The target is transmembrane protein 256, from Gnathostomata.

Target sequence: MAAVVFRRVAGLSGALAVGLGAYGAHGFRRSDRDEYLKELFETANKYHFLHSLALLGVPHCRKPLLAGSLLTSGMVMFCGALYYQAVTGDPVFTRAAPFGGTMLIVGWAAMAL

Starting nanobody, numbered sequentially along the chain: QVQLQESGGGLVQAGGSLRLSCAVSGSIGEGDILDWYRQAPGKQRELVASLYHGGYTDYADSVKGRFTITRDNAKNTVYLQMNSLKPEDTAVYYCHALLFPGPPPVIGFDYWGQGTQVTVSS

Predicted starting complex, target first:
Amino acid sequence: MAAVVFRRVAGLSGALAVGLGAYGAHGFRRSDRDEYLKELFETANKYHFLHSLALLGVPHCRKPLLAGSLLTSGMVMFCGALYYQAVTGDPVFTRAAPFGGTMLIVGWAAMAL
Amino acid sequence: QVQLQESGGGLVQAGGSLRLSCAVSGSIGEGDILDWYRQAPGKQRELVASLYHGGYTDYADSVKGRFTITRDNAKNTVYLQMNSLKPEDTAVYYCHALLFPGPPPVIGFDYWGQGTQVTVSS
Repeated sequence: MAAVVFRRVAGLSGALAVGLGAYGAHGFRRSDRDEYLKELFETANKYHFLHSLALLGVPHCRKPLLAGSLLTSGMVMFCGALYYQAVTGDPVFTRAAPFGGTMLIVGWAAMAL
Repeated sequence: QVQLQESGGGLVQAGGSLRLSCAVSGSIGEGDILDWYRQAPGKQRELVASLYHGGYTDYADSVKGRFTITRDNAKNTVYLQMNSLKPEDTAVYYCHALLFPGPPPVIGFDYWGQGTQVTVSS
């Protein structure tokens, strides 16, 4: 059951990451936003895509629910905070990004168990 | 690495003003967060003011409209201008930085100053 859920989440998330990447390249990169915000968007998109791929590997783990939940939650928190600041300029979720990053680190470690 | 050193604390009458300075030793990136915290006797440390990328600021409700956080990049210094001071503003004030090494803010590091005492007499 967990394996099917995370495969589906990975597929949907990956598709969204590709779409946002295209938007980033054609729309956002050409905008008048400062270079820092453009770099945040690109970083968010990179981590979003990489961790979507990581979720494809979760069904092969000894503890797929643990690894998958940490990776998914960490990805949403980390990438969401960066995307939000990049698009709006509003840093309201900036302090949450390291908590998401920590969840990603622990999620990767859980895949090794 | 970053070192933070506060100055400008002291004794002031209620209604008065004081400007705290925080000298930053080291490099502060565009995404790093600069804060002032305070800790009154018998209370927990509380966030007073924050300065984010792009000059975006945020303040605790108790100081909103009275305190202003600013930054002088040329001097690598953060300021807290405190106006209309009240006895309840009496506390040790701490400069704080949340640094994100490298472009992605995956991990944040907290740096604290040693604090400066502000005492507001009635």

All structures and binding outcomes described here are computed, not measured.

## Design 1

E30D/D35S/P104Q is expected to be a weaker binder than the starting nanobody, which remains the reference. In CDR1, D30 rests against target Y36 as E30 does, but S35 reduces a salt bridge with target R95 to a hydrogen bond. In CDR3, Q104 keeps the proline's contact with target T43 and loses Y47. Either loss could account for the decline.

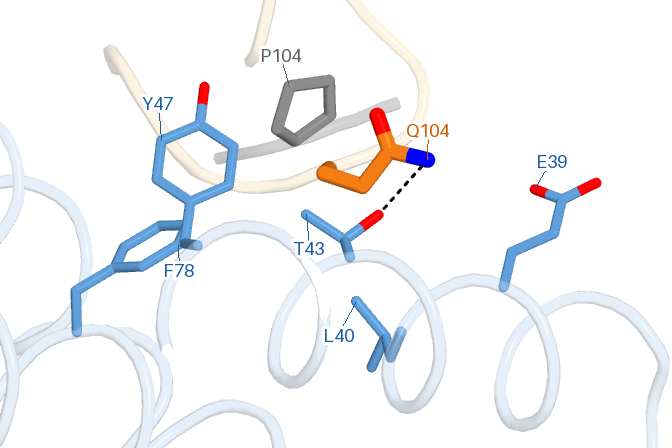
P104Q near target T43 and Y47, with the old side chain gray, the new one orange and target residues blue. Only one of the repeated predictions is pictured each time, with dashes for its possible hydrogen bonds; the text counts only contacts that most of the models share.

## Design 2

With D35Q/P105M, a much weaker binder is expected, and neither mutation is kept. No reliable binding pose emerges, so only the old contacts offer clues. Glutamine lacks the charge that pairs D35 with target R95, and flexible methionine replaces a rigid proline lying against target F78 and L82.

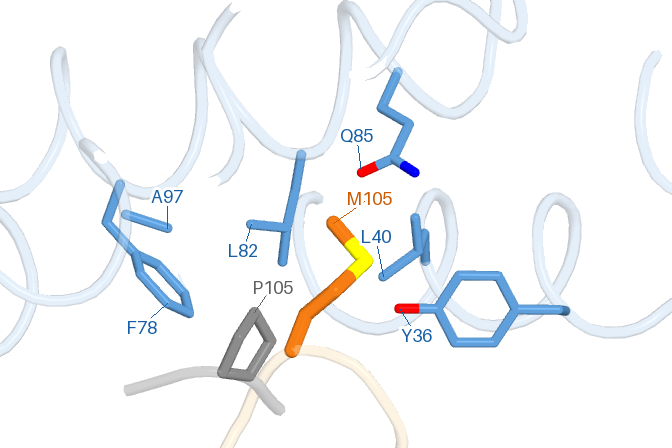
P105M laid onto the reference pose, near target F78 and L82.

## Design 3

G31S/S50A/G108L is also expected to be a much weaker binder, and the reference stands. Its placement on the target is uncertain. Alanine cannot make the hydrogen bond from CDR2's S50 to target R95. The two glycines only graze target Y36 and P98, respectively, and their replacements may crowd the interface or restrict the loops.

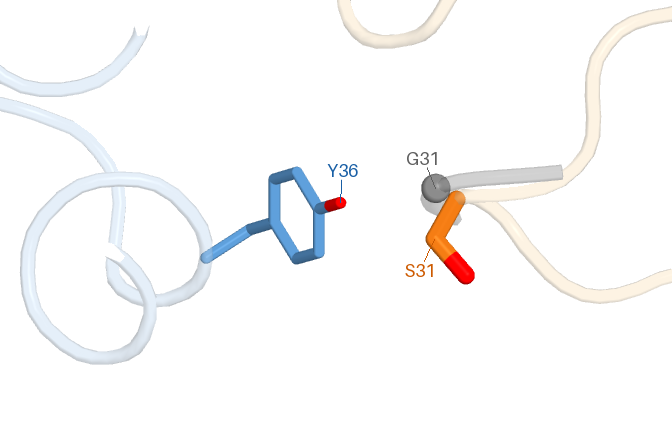
G31S beside target Y36.

## Design 4

Y56W/P104D is expected to be a stronger binder and becomes the reference. In CDR2, the larger tryptophan ring covers target G89 as well as D90 and P91. D104 preserves the proline's packing against target T43 and Y47, hydrogen-bonds to both, and forms a salt bridge with K46. A carboxylate suits this cluster of two hydroxyls and a positive charge, though both mutations may contribute.

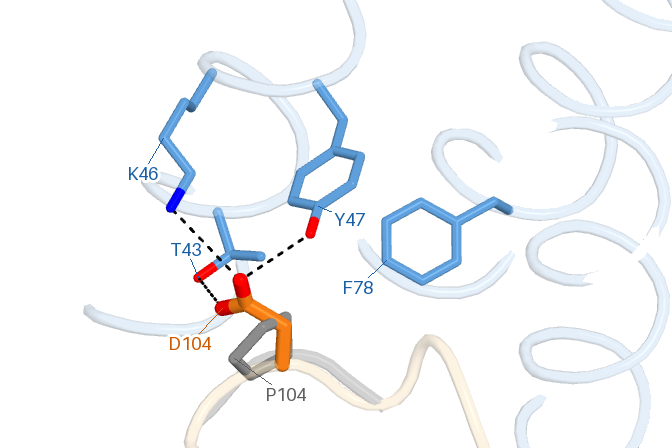
P104D among target T43, K46, Y47 and F78.

## Design 5

For L98F/P105Q, the expectation is a weaker binder, so the reference is unchanged. Binder residue 98, in CDR3, shifts from target R95 to P98, while Q105 gives up target F78 and L82 without finding a steady partner. Binder F100 and P101 gain some packing, but D104 loses its salt bridge with target K46, and I33 leaves target T94. The cost may lie in this wider rearrangement.

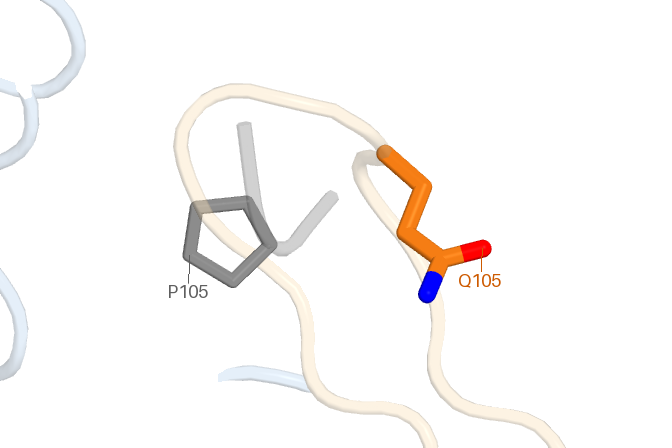
P105Q, with the old binder laid onto the new pose and no target residue close enough to draw.

## Design 6

W56N/V106Y is expected to give a weaker binder and is set aside. The small asparagine reaches only P91 of the target loop. In CDR3, Y106 retains target Y47 and F78 but loses G101, while nearby D104 loses its hold on Y47. The bulkier ring may be disturbing its neighbors.

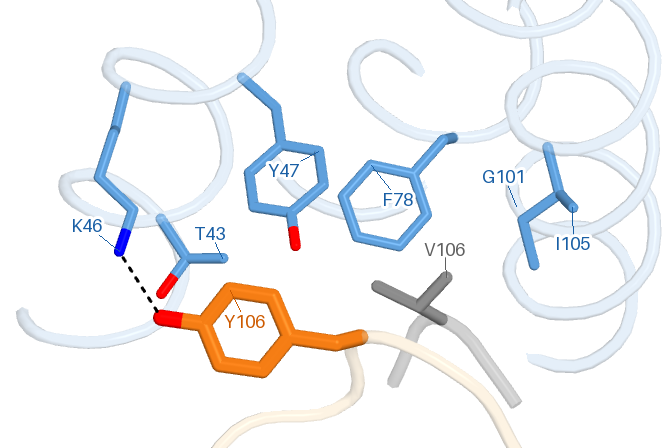
V106Y amid target Y47, F78 and G101.

## Design 7

E30D/V106I is expected to bind about as well as the reference, which stays in place. D30 still meets target Y36, and I106 touches the same target Y47, F78 and G101 as valine. Both mutations conserve side-chain chemistry, which fits the unchanged contacts.

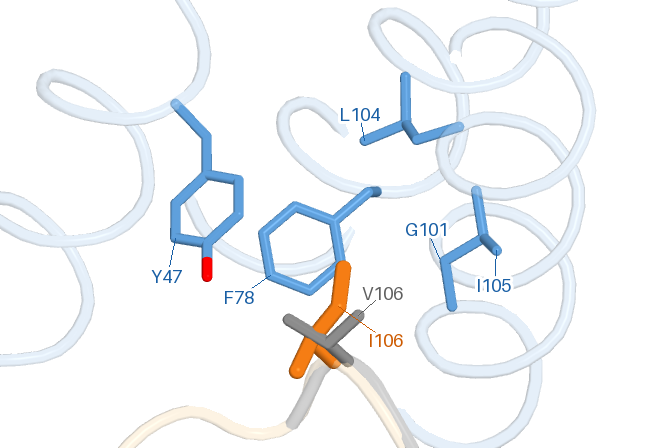
V106I with target Y47, F78 and G101.

## Design 8

A much weaker binder is expected from G31L/H53Y/W56S, and it is dropped. In CDR2, Y53 stays against target Y36 but lacks the histidine's hydrogen bond to D34, and S56 only brushes P91 of the loop that tryptophan covers. L31 makes just glancing contact with target Y36 and L40, while binder E30 loses Y36. Both CDR1 and CDR2 thus give up contacts.

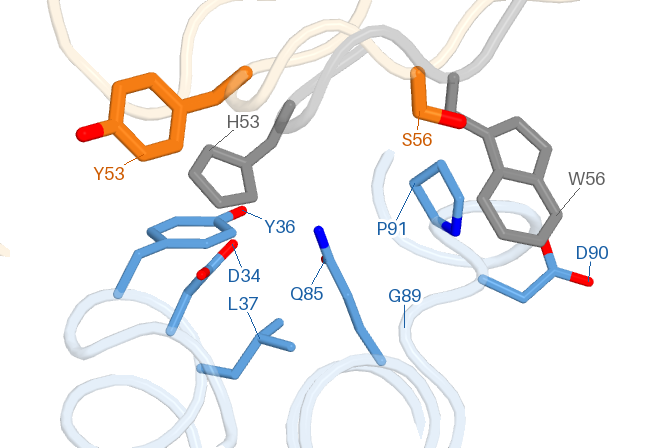
H53Y and W56S with target D34, Y36 and the G89–P91 loop.

## Design 9

L98F/L99K/G108A is expected to make a stronger binder, and all three CDR3 mutations enter the reference. This time F98 spans both target R95 and P98. The methyl group of A108 turns a marginal contact with target P98 into real packing, and binder F100 gains contact with target T94. Residue 99 has no steady partner before or after. Fuller nonpolar coverage around target P98 is a plausible explanation.

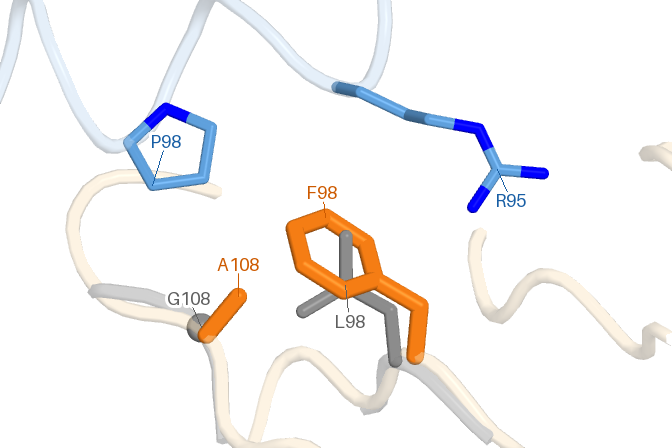
L98F and G108A beside target R95 and P98.

## Design 10

S50Y/I107N is expected to be a much weaker binder and is not retained. The model cannot place it with confidence. A large ring replaces the small serine that hydrogen-bonds to target R95, and a polar amide replaces the CDR3 isoleucine next to target I105. Crowding and lost hydrophobic contact are both possible causes.

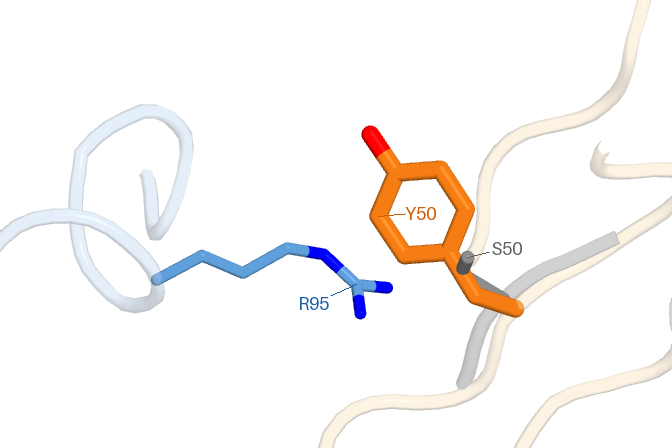
S50Y laid onto the reference pose, beside target R95.

## Design 11

P101A/P105Q yields what is expected to be a stronger binder, and it takes over as the reference. CDR3 residue 101 has no steady target contact in either form. Q105 trades packing on target F78 and L82 for a hydrogen bond to Y36, a partner it lacks in design 5. Removing two prolines may let the loop settle differently, and the value of Q105 seems to depend on the surrounding sequence.

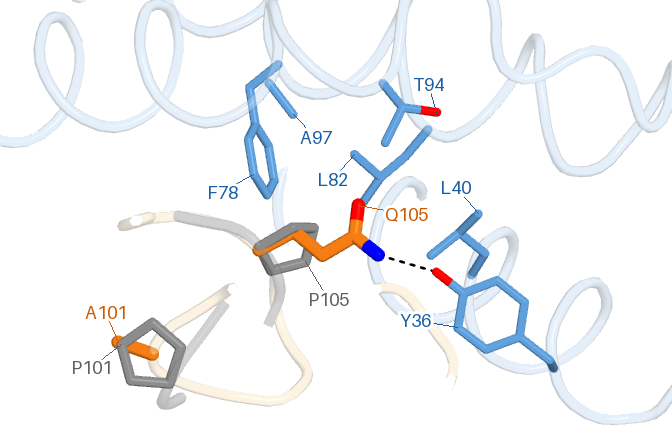
P105Q and P101A near target Y36, F78, L82 and T94.

## Design 12

With Y52F/D104Y/I107L, the nanobody is expected to be a weaker binder, so the reference holds. In CDR2, F52 still lies against target P91 but has no hydroxyl to bond with R95. Y104 keeps the packing on target T43 and Y47 while losing the K46 salt bridge and the Y47 hydrogen bond. Residue 107 touches the target only lightly either way. The lost polar interactions probably matter most, though binder E30 also approaches the like-charged target D34.

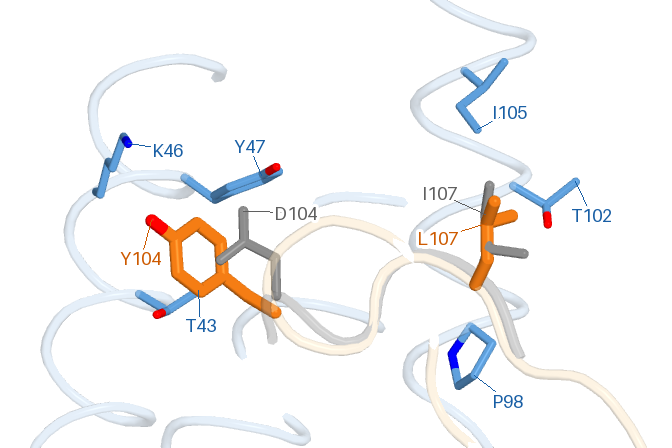
D104Y and I107L with target T43, K46, Y47, P98, T102 and I105.

## Design 13

I33L/F98W/D104T is expected to be a much weaker binder and is discarded. L33, in CDR1, preserves contact with target T94 and R95, but W98 holds only target P98 and lets go of R95. Neutral T104 keeps target T43 alone, losing K46 and Y47. New contacts from binder W56 and Q105 apparently do not compensate.

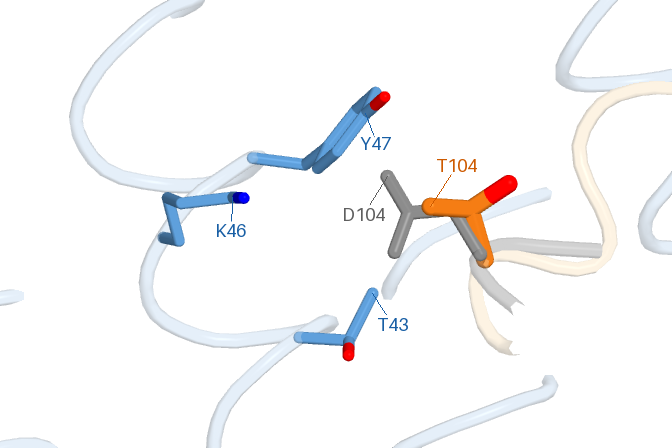
D104T beside target T43, K46 and Y47.

## Design 14

G31P/Y52F leaves the reference in place, as it is expected to be a much weaker binder. F52 again loses the hydrogen bond to target R95. P31 has no steady contact, binder E30 comes away from target Y36, and binder H53 loses its bond to target D34. Proline's constrained backbone may reshape CDR1, although its effect cannot be separated from that of F52.

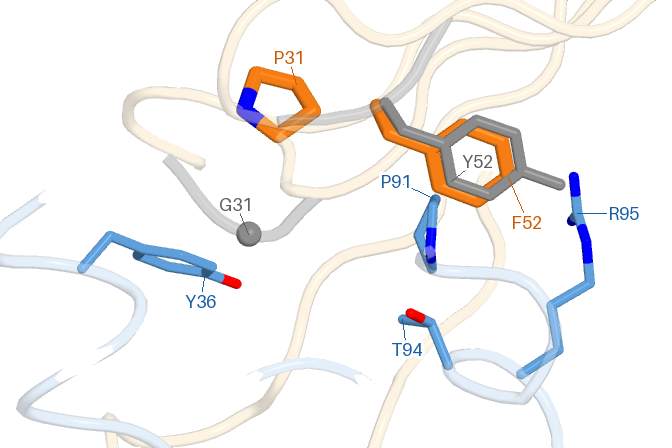
Y52F and G31P with target Y36, P91, T94 and R95.

## Design 15

A weaker binder is expected for D35E/F98Y, which is not carried forward. E35 keeps the salt bridge to target R95, and Y98 still spans target R95 and P98. Binder W56 gains a hydrogen bond to the backbone of target G89, but S50 loses its bond to R95. The longer acid or the added hydroxyl may upset the arrangement around this arginine.

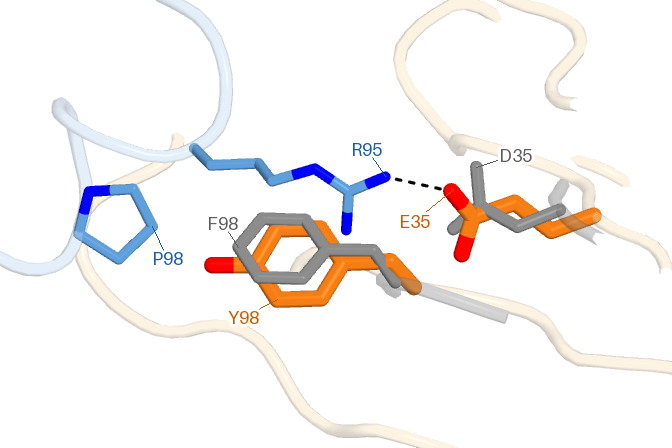
F98Y and D35E beside target R95 and P98.

## Design 16

D104I/V106Y is expected to be a weaker binder, and the reference is kept. Nonpolar I104 retains target T43 but can form neither the K46 salt bridge nor the Y47 hydrogen bond. Y106 contacts target F78 and G101, leaving neither position against Y47. These losses likely outweigh a new contact between binder Q105 and target L82.

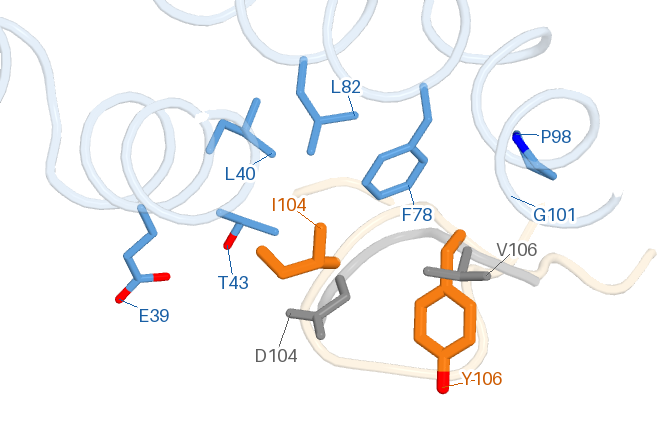
V106Y and D104I near target T43, F78 and G101.

## The final design

Design 11 is the best overall, carrying Y56W/L98F/L99K/P101A/P104D/P105Q/G108A. It is expected to be a much stronger binder than the starting nanobody, and its interface is modelled with confidence.

Final sequence: QVQLQESGGGLVQAGGSLRLSCAVSGSIGEGDILDWYRQAPGKQRELVASLYHGGWTDYADSVKGRFTITRDNAKNTVYLQMNSLKPEDTAVYYCHAFKFAGPDQVIAFDYWGQGTQVTVSS

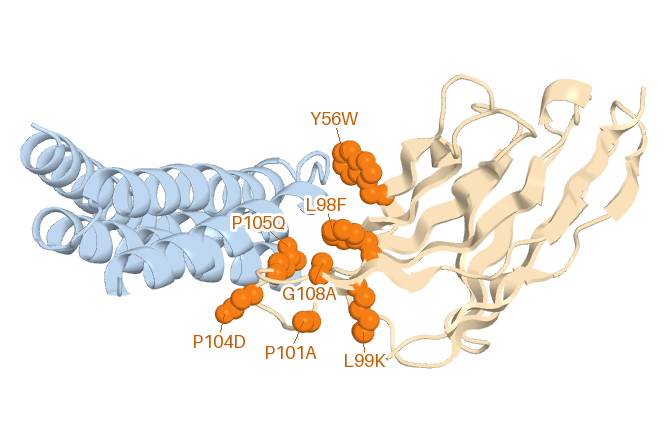
The final complex, with the target pale blue, the binder pale orange and side chains that differ from the start as orange spheres.

## What the target wants

The predictions favor charged and hydrogen-bonding partners at two sites. Target R95 is held by binder D35, S50 and Y52, which supply a short acid and two hydroxyls. Target T43, K46 and Y47 suit an aspartate at binder position 104.

Around these sites, they favor nonpolar packing: binder W56 across target G89–P91, I33 against T94 and R95, and F98, F100 and a small A108 around P98. Binder position 106 suits valine or isoleucine against target Y47, F78 and G101. At target D34 and Y36, binder H53 and Q105 provide hydrogen bonds, though Q105 makes its bond only in some sequence contexts.

The predictions argue against altering the polar partners of R95, replacing D104 with a neutral residue, shrinking W56, placing tyrosine at 106 or replacing G31. Because every design changes several residues at once, these preferences are inferred from patterns, and no single mutation's effect is established.